The starting design is an 89-residue minibinder against a type II toxin-antitoxin mRNA interferase toxin of the RelE/StbE family, from the Microgenomates group.

Target: MIRIKRAGEFDQLLDVIAKNDLEMFDLVNAKIKLFKKNPNDTRLDNHPLKRRMRGKWAFSITEDIRIVYIWQGEKRVRFLNIGPHSKVYSRAD

Starting design: MNKELKEAFELIKEALRVFSPVDTSKPKELVEQAAKLIEKFAEDNNIDDDEYDVLLRKARRGYSSDDPEDVRVYIYEAYYLLSLVLDAQ

Computed backbone of the complex, before any changes:
């Protein structure tokens, strides 16, 4: 099962989701559980990112909401960011 | 072997079940007990793991926050994090 580290920005954004949108928070956690079991599950649309985001990966919570992450070794990831794809893919972080 | 974690999970579930914004003292008591069980399990098994660190941080924020909404939110985050830890056992 994949082990997850959380960047501070990701953790803060997830706290905001938990406070403001409980249905989205429940869905985020369901997708994280699915990712830990099988990151290649097609429902996640997990894929490497390109160009200025090269070296990063993303998977889908909804059609619009993504988690952006990096691999830090076999079965280890760091979650960097979460939000609408227009915001997470346009960030230089 | 993970009896403390399972007991902690039952305590967190009970904290959510009895939660009331009018008086958060009982949920806080339950989450604090859960945090102590999780700490003991991690110490007894020599665990140095970021997932446990985040879990304990959320549980502690749950019993330390003044705002009842924050209390509920942090306990709920701890609930999900502990469920993931238990699934990995």
């Amino acid at each position: 099962m994949i082990r997850i580290k959380r960047a501070g920005e990701f953790d803060q954004l997830l706290d905001v989701i938990a406070k403001n949108d409980l249905e989205m928070f429940d869905l985020v956690n369901a997708k994280i559980k699915l990712f830990k079991k099988n990151p290649n599950d097609t429902r996640l649309d997990n894929h490497p990112l390109k160009r200025r985001m090269r070296g990063k990966w993303a998977f889908s919570i909804t059609e619009d909401i993504r988690i952006v992450y990096i691999w830090q070794g076999e079965k280890r990831v760091r979650f960097l960011n979460i939000g609408p794809h227009s915001k997470v893919y346009s960030r230089a972080d | 072997m993970n009896k403390e974690l399972k007991e902690a999970f039952e305590l967190i579930k009970e904290a959510l079940r009895v939660f009331s914004p009018v008086d958060t003292s009982k949920p806080k008591e339950l989450v604090e007990q859960a945090a102590k069980l999780i700490e003991k399990f991690a110490e007894d098994n020599n665990i140095d793991d970021d997932e446990y660190d985040v879990l304990l941080r959320k549980a502690r924020r749950g019993y330390s926050s003044d705002d009842p909404e924050d209390v509920r939110v942090y306990i709920y985050e701890a609930y999900y994090l502990l469920s993931l830890v238990l699934d990995a056992q």

The binder docks through helices 3 and 4. At the start of helix 3, its D49, D50 and E51 pair with target R3, K5 and K36, and further along its R57, K58 and R61 face the acidic target pair D11 and D15. Helix 4 lays V73, Y76, Y80 and L84 along the target surface running from A18 to K36, with salt bridges at either end, from binder D70 to target K19 and binder D87 to target K33.

Every structure and binding effect here is a computed estimate, and none has been measured. Each design is compared with the baseline, the best sequence so far, which is initially the starting design.

## Design 1: Y76H+L84I

The predicted outcome of Y76H+L84I is a loss of binding. Histidine still rests on target L22 and F25 but gives up the tyrosine's hydrogen bond to D26, while isoleucine keeps the leucine's contacts with target K33 and K36. Binder E51 also loses its hydrogen bond to the backbone of target I4. The missing bonds may explain the cost, though neither mutation is isolated.

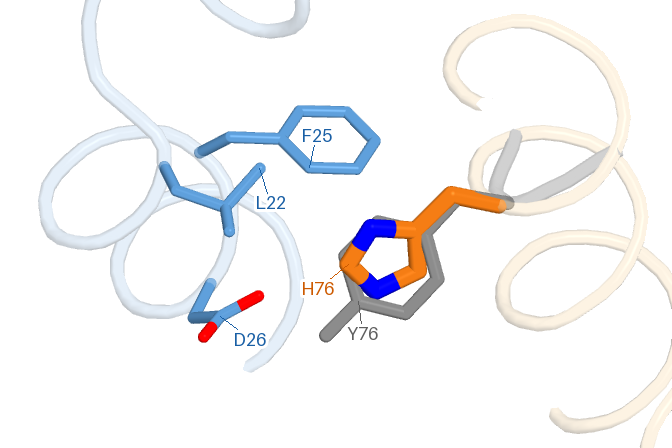
Y76H beside target L22, F25 and D26, with the old side chain gray, the new one orange and target residues blue. The close-ups each come from a single predicted structure, whose polar contacts are dashed; a bond that most other predictions lack is treated as absent in the text.

## Design 2: D49E+Y80D

Swapped into the baseline, D49E+Y80D severely impairs predicted binding. No reliable complex emerges, so only the old contacts can guide us. Binder D49 pairs with target R3, and Y80 covers target F25, D26 and N29 while hydrogen bonding to D26. Glutamate preserves the charge at 49, whereas aspartate at 80 removes the ring and would put an acid beside an acid, making it the likelier culprit.

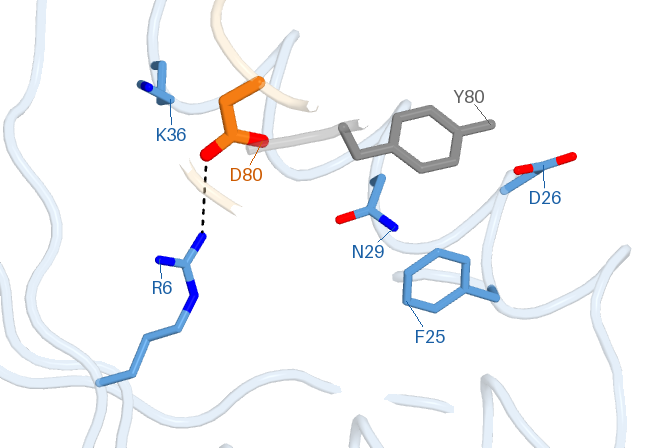
Y80D with target R6, F25, D26, N29 and K36.

## Design 3: R57N+E77V

The binder is changed by R57N+E77V, and weaker computed binding follows. Asparagine drops the arginine's salt bridge to target D11. Valine removes a negative charge from beside target D11 and D15, which sounds helpful, but it keeps only the F25 contact and no longer reaches A18. Nearby, binder Y80 lets go of target D26.

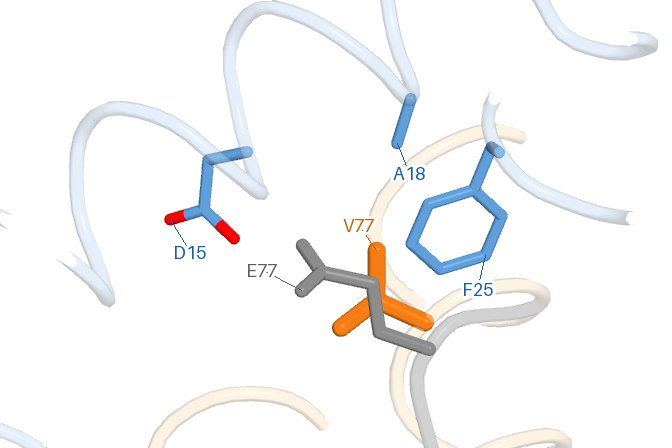
E77V with target D15, A18 and F25.

## Design 4: E39K+R57D

Variant E39K+R57D is predicted to bind about as well as the baseline, and is not kept. Binder position 39, on helix 2, makes no lasting target contact either way. Reversing the charge at 57 removes the salt bridge to target D11, and binder R61 loses its bridge to D15. Both look dispensable, which points to E77V as the more probable problem in design 3.

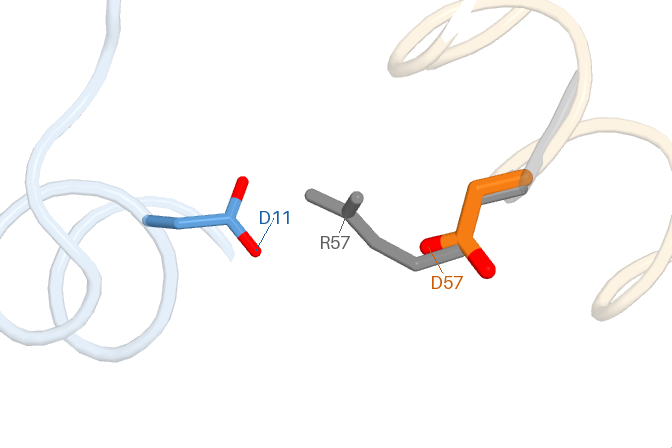
R57D with target D11.

## Design 5: Y80D+S83A

As a result of Y80D+S83A, much of the predicted affinity is lost. Again the binder cannot be placed with confidence. Its S83 has no stable target contact to lose, so suspicion returns to Y80D. The tyrosine probably suits this spot because its ring can cover target F25 and its hydroxyl can donate to D26, while a short carboxylate does neither.

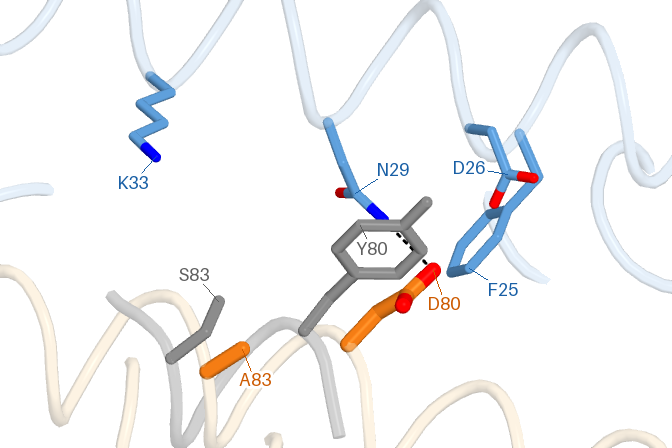
Y80D and S83A with target F25, D26, N29 and K33.

## Design 6: E77D+D87E

E77D+D87E sharply weakens predicted affinity. The shorter acid at 77 loses target A18 and stays near the like charges of D11 and D15, although it picks up a salt bridge to R6. The longer acid at 87 keeps target K33 and adds K37. Binder K58 now lies near target R6, another like charge, but these contacts do not readily explain so large a drop.

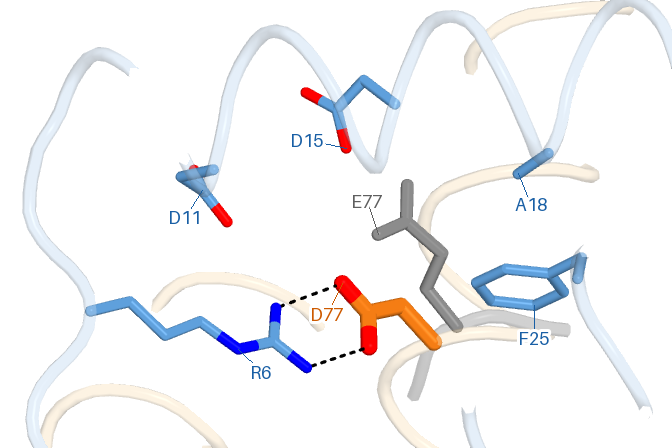
E77D with target R6, D11, D15, A18 and F25.

## Design 7: S83Y+D87Y

The outcome of S83Y+D87Y is a large loss of modelled binding. Binder Y83 gains packing and a hydrogen bond with target K33, but Y87 only grazes K33 and K37, and the aspartate's salt bridge is gone. Binder L84 leaves target K36, and E51 loses its backbone bond to target I4. Two bulky rings may be a poor substitute for negative charge on this lysine-rich surface.

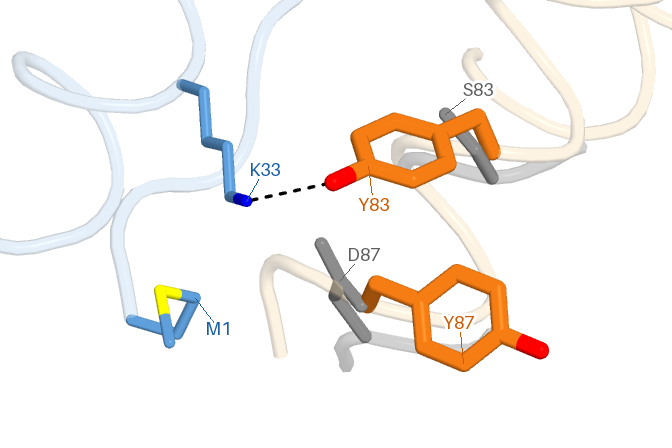
S83Y and D87Y with target M1 and K33.

## Design 8: K58I+Y76W

Introducing K58I+Y76W badly impairs predicted binding, leaving no trustworthy pose. Binder K58 normally bridges target D11 and D15, which isoleucine cannot do. Tryptophan is larger than the tyrosine on target L22 and F25, and lacks its hydroxyl for D26. Either mutation could be responsible.

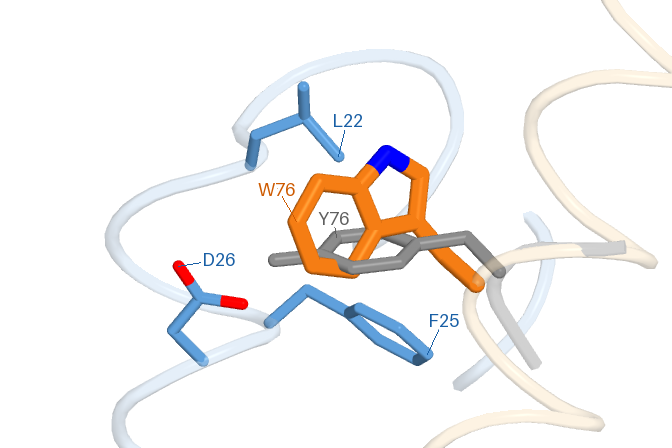
Y76W with target L22, F25 and D26.

## Design 9: R57S+E69S

With R57S+E69S, the prediction is no net effect, and the baseline stays. Neither serine holds on to the target. Binder E69 only brushes target K19 to begin with, and once more the salt bridge from position 57 to target D11 goes without evident cost, perhaps because binder K58 already serves that aspartate.

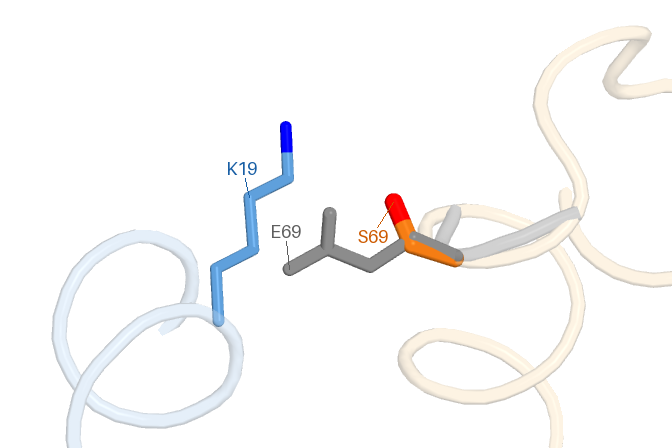
E69S with target K19.

## Design 10: K58F+D70S

Variant K58F+D70S behaves as a severely compromised binder in the prediction, with no dependable docking. The mutations remove the charges that pair binder K58 with target D11 and D15, and binder D70 with target K19. Both hydrophobic replacements of K58 have now accompanied an unresolved complex, suggesting that its charge matters, though each came with a second mutation.

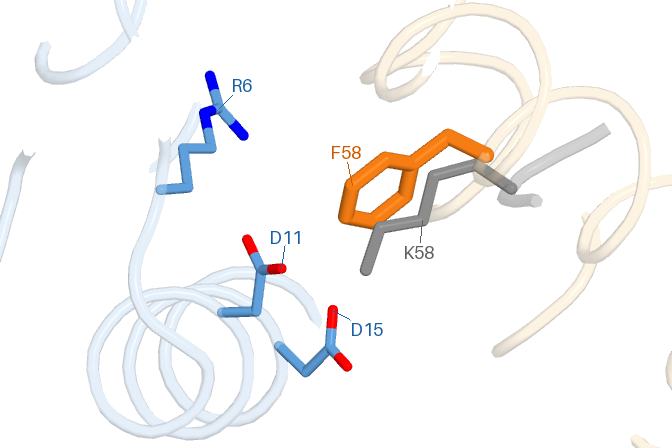
K58F with target R6, D11 and D15.

## Design 11: S83E+A88D

As a result of S83E+A88D, predicted affinity is gained, and both mutations enter the baseline. The serine made no steady contact, and the alanine merely skimmed target M1. Now binder E83 forms a salt bridge with target K33, while D88 rests against M1 and pairs with K36. The likely benefit is that two underused positions on helix 4 now complement the target's lysines.

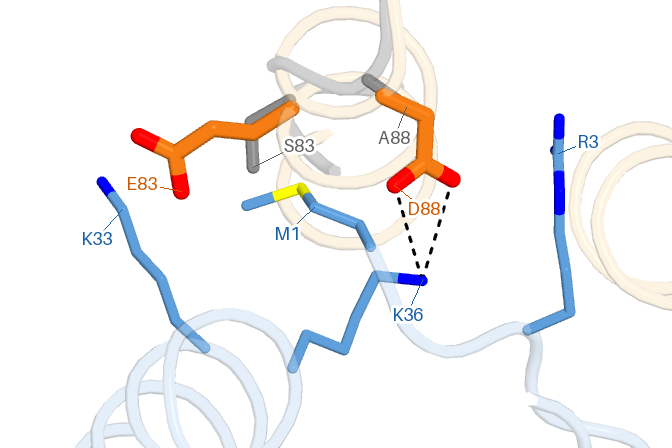
S83E and A88D with target M1, R3, K33 and K36.

## Design 12: R57Y+Y76F

R57Y+Y76F greatly weakens predicted affinity against this new baseline. Binder Y57 makes no stable contact, and the bridges from 57 and 61 to the target's aspartates disappear, but design 4 tolerated that. Y76F is more suspect: without the hydroxyl, the ring loses target D26 and L22 and scarcely reaches F25. The hydrogen bond may hold the ring in place.

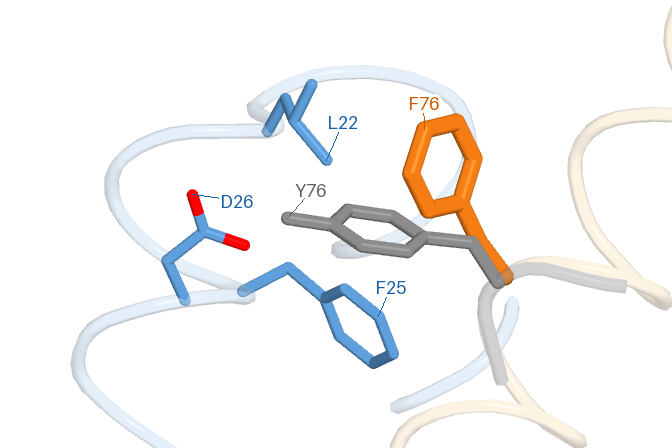
Y76F with target L22, F25 and D26.

## Design 13: E51D+E83G

The computed outcome of E51D+E83G is a loss of binding. Binder D51 keeps the salt bridge to target K36 and adds one to R6, but the shorter side chain loses the backbone hydrogen bond to I4. Glycine gives up the bridge to target K33 and is also a poor helix former. Both mutations plausibly contribute.

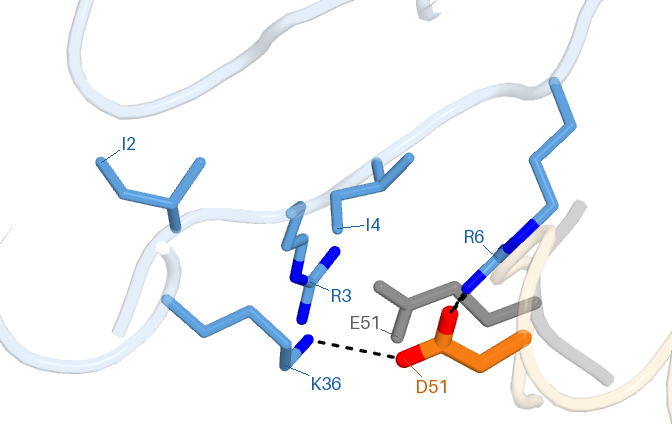
E51D with target I2, R3, I4, R6 and K36.

## Design 14: D49I+E77D

Placed in the baseline, D49I+E77D strongly impairs predicted binding, and the docking becomes uncertain. Isoleucine cannot replace the salt bridge from binder D49 to target R3. At 77, the glutamate lies against target A18 and F25, and this second large loss involving aspartate hints that side-chain length matters there.

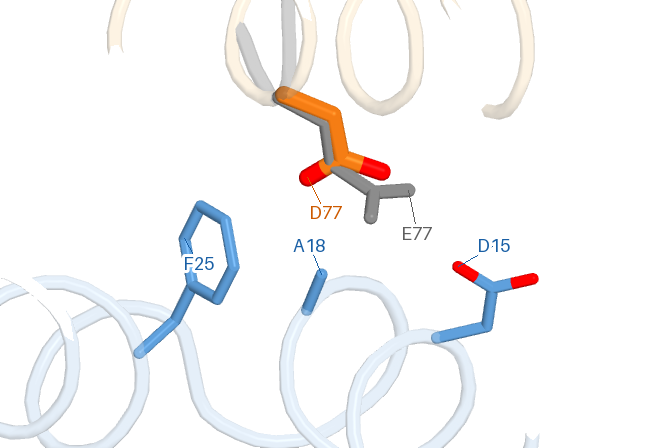
E77D laid onto the earlier design's pose, with target D15, A18 and F25.

## Design 15: V54Q+L84M

The binder is changed by V54Q+L84M, and what follows is enhanced predicted binding, so both are carried forward. In the baseline, binder V54 only just reaches target D11; glutamine hydrogen bonds to it and lies against R6. Flexible methionine keeps the leucine's contacts with target K33 and K36 and extends to N29 and I32. Binder D50 gains a bridge to target R76, while D87 loses its bridge to K33. Better reach probably helps, though the credit cannot be divided.

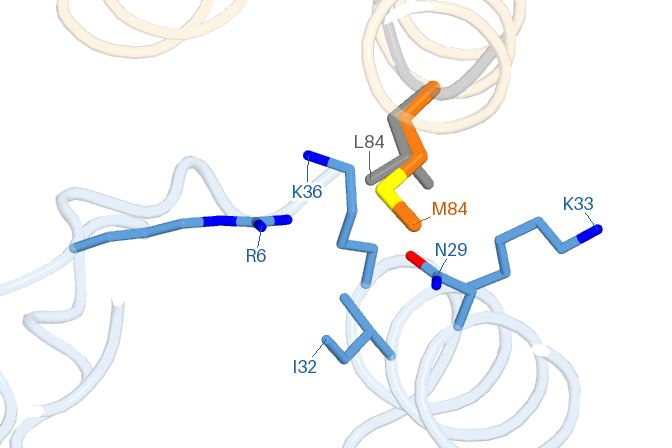
L84M with target R6, N29, I32, K33 and K36.

## Design 16: K13Q+E77Y

Variant K13Q+E77Y is predicted to be equivalent to the baseline, and is not adopted. Binder position 13, on helix 1, stays out of the interface. Tyrosine at 77 removes the like charge near the target's aspartates and contacts L14, D15 and F25, while binder Y74 engages target D15 and K19. These gains may be offset as binder Q54 loses its bond to target D11 and D50 its bridge to target R76.

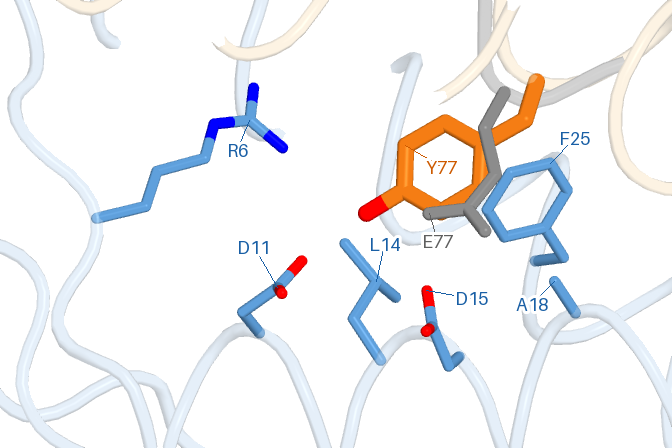
E77Y with target R6, D11, L14, D15, A18 and F25.

## Design 17: V73F+E77R

As a result of V73F+E77R, predicted affinity falls steeply. Locally it looks attractive: binder R77 pairs with target D11 and D15 and contacts L14, A18 and F25, while F73 adds D15 to the valine's contacts with target A18 and K19. Yet binder D49 and E51 both release target R3, and D50 releases target R76. The added bulk may shift the binder at the expense of those distant contacts.

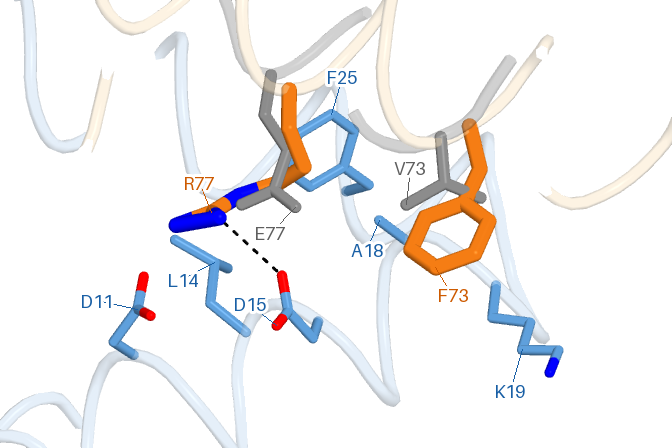
V73F and E77R with target D11, L14, D15, A18, K19 and F25.

## What the target wants

The best overall is design 15, which carries V54Q+S83E+L84M+A88D. It has a confidently modelled interface and is predicted to bind far better than the start.

Final design: MNKELKEAFELIKEALRVFSPVDTSKPKELVEQAAKLIEKFAEDNNIDDDEYDQLLRKARRGYSSDDPEDVRVYIYEAYYLLEMVLDDQ

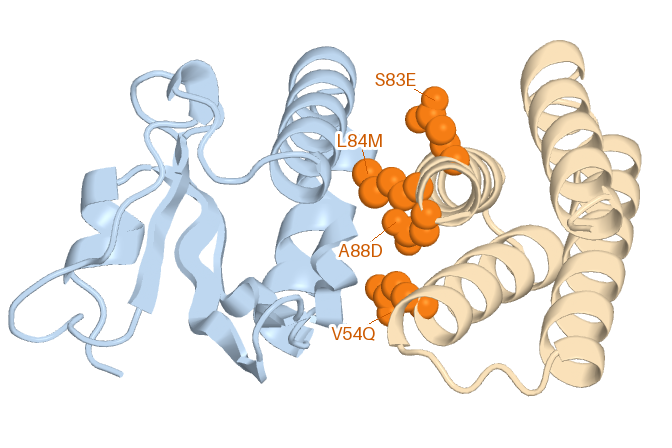
The whole final complex, with the target pale blue, the binder pale orange and side chains that differ from the start as orange spheres.

Since mutations came in pairs, preferences at single positions are inferences. The predictions favor tyrosines at binder positions 76 and 80, with rings on the target surface around F25 and hydroxyls toward D26. Beside them they favor a compact V73 against target A18 and K19, and a long, flexible M84 reaching target I32.

Around that core, the predictions favor matching charges: binder K58 for target D11 and D15, D70 for target K19, and E83 and D88 for the basic patch of target K33, K36 and R3. The acids at binder 49 to 51 suit the target's basic strands, with E51 long enough to bond to the backbone of target I4, and a polar Q54 reaches target D11. Binder position 57 tolerates serine or aspartate, and the mutations at 13, 39 and 69 appear neutral.

The changes to avoid are replacing either tyrosine, making 58 hydrophobic, and putting rings at both 83 and 87. Position 77 calls for care: glutamate and tyrosine fare comparably, while designs with valine, aspartate or arginine all lose predicted binding. Even an apparently ideal new salt bridge there is not favored when it comes with lost contacts elsewhere.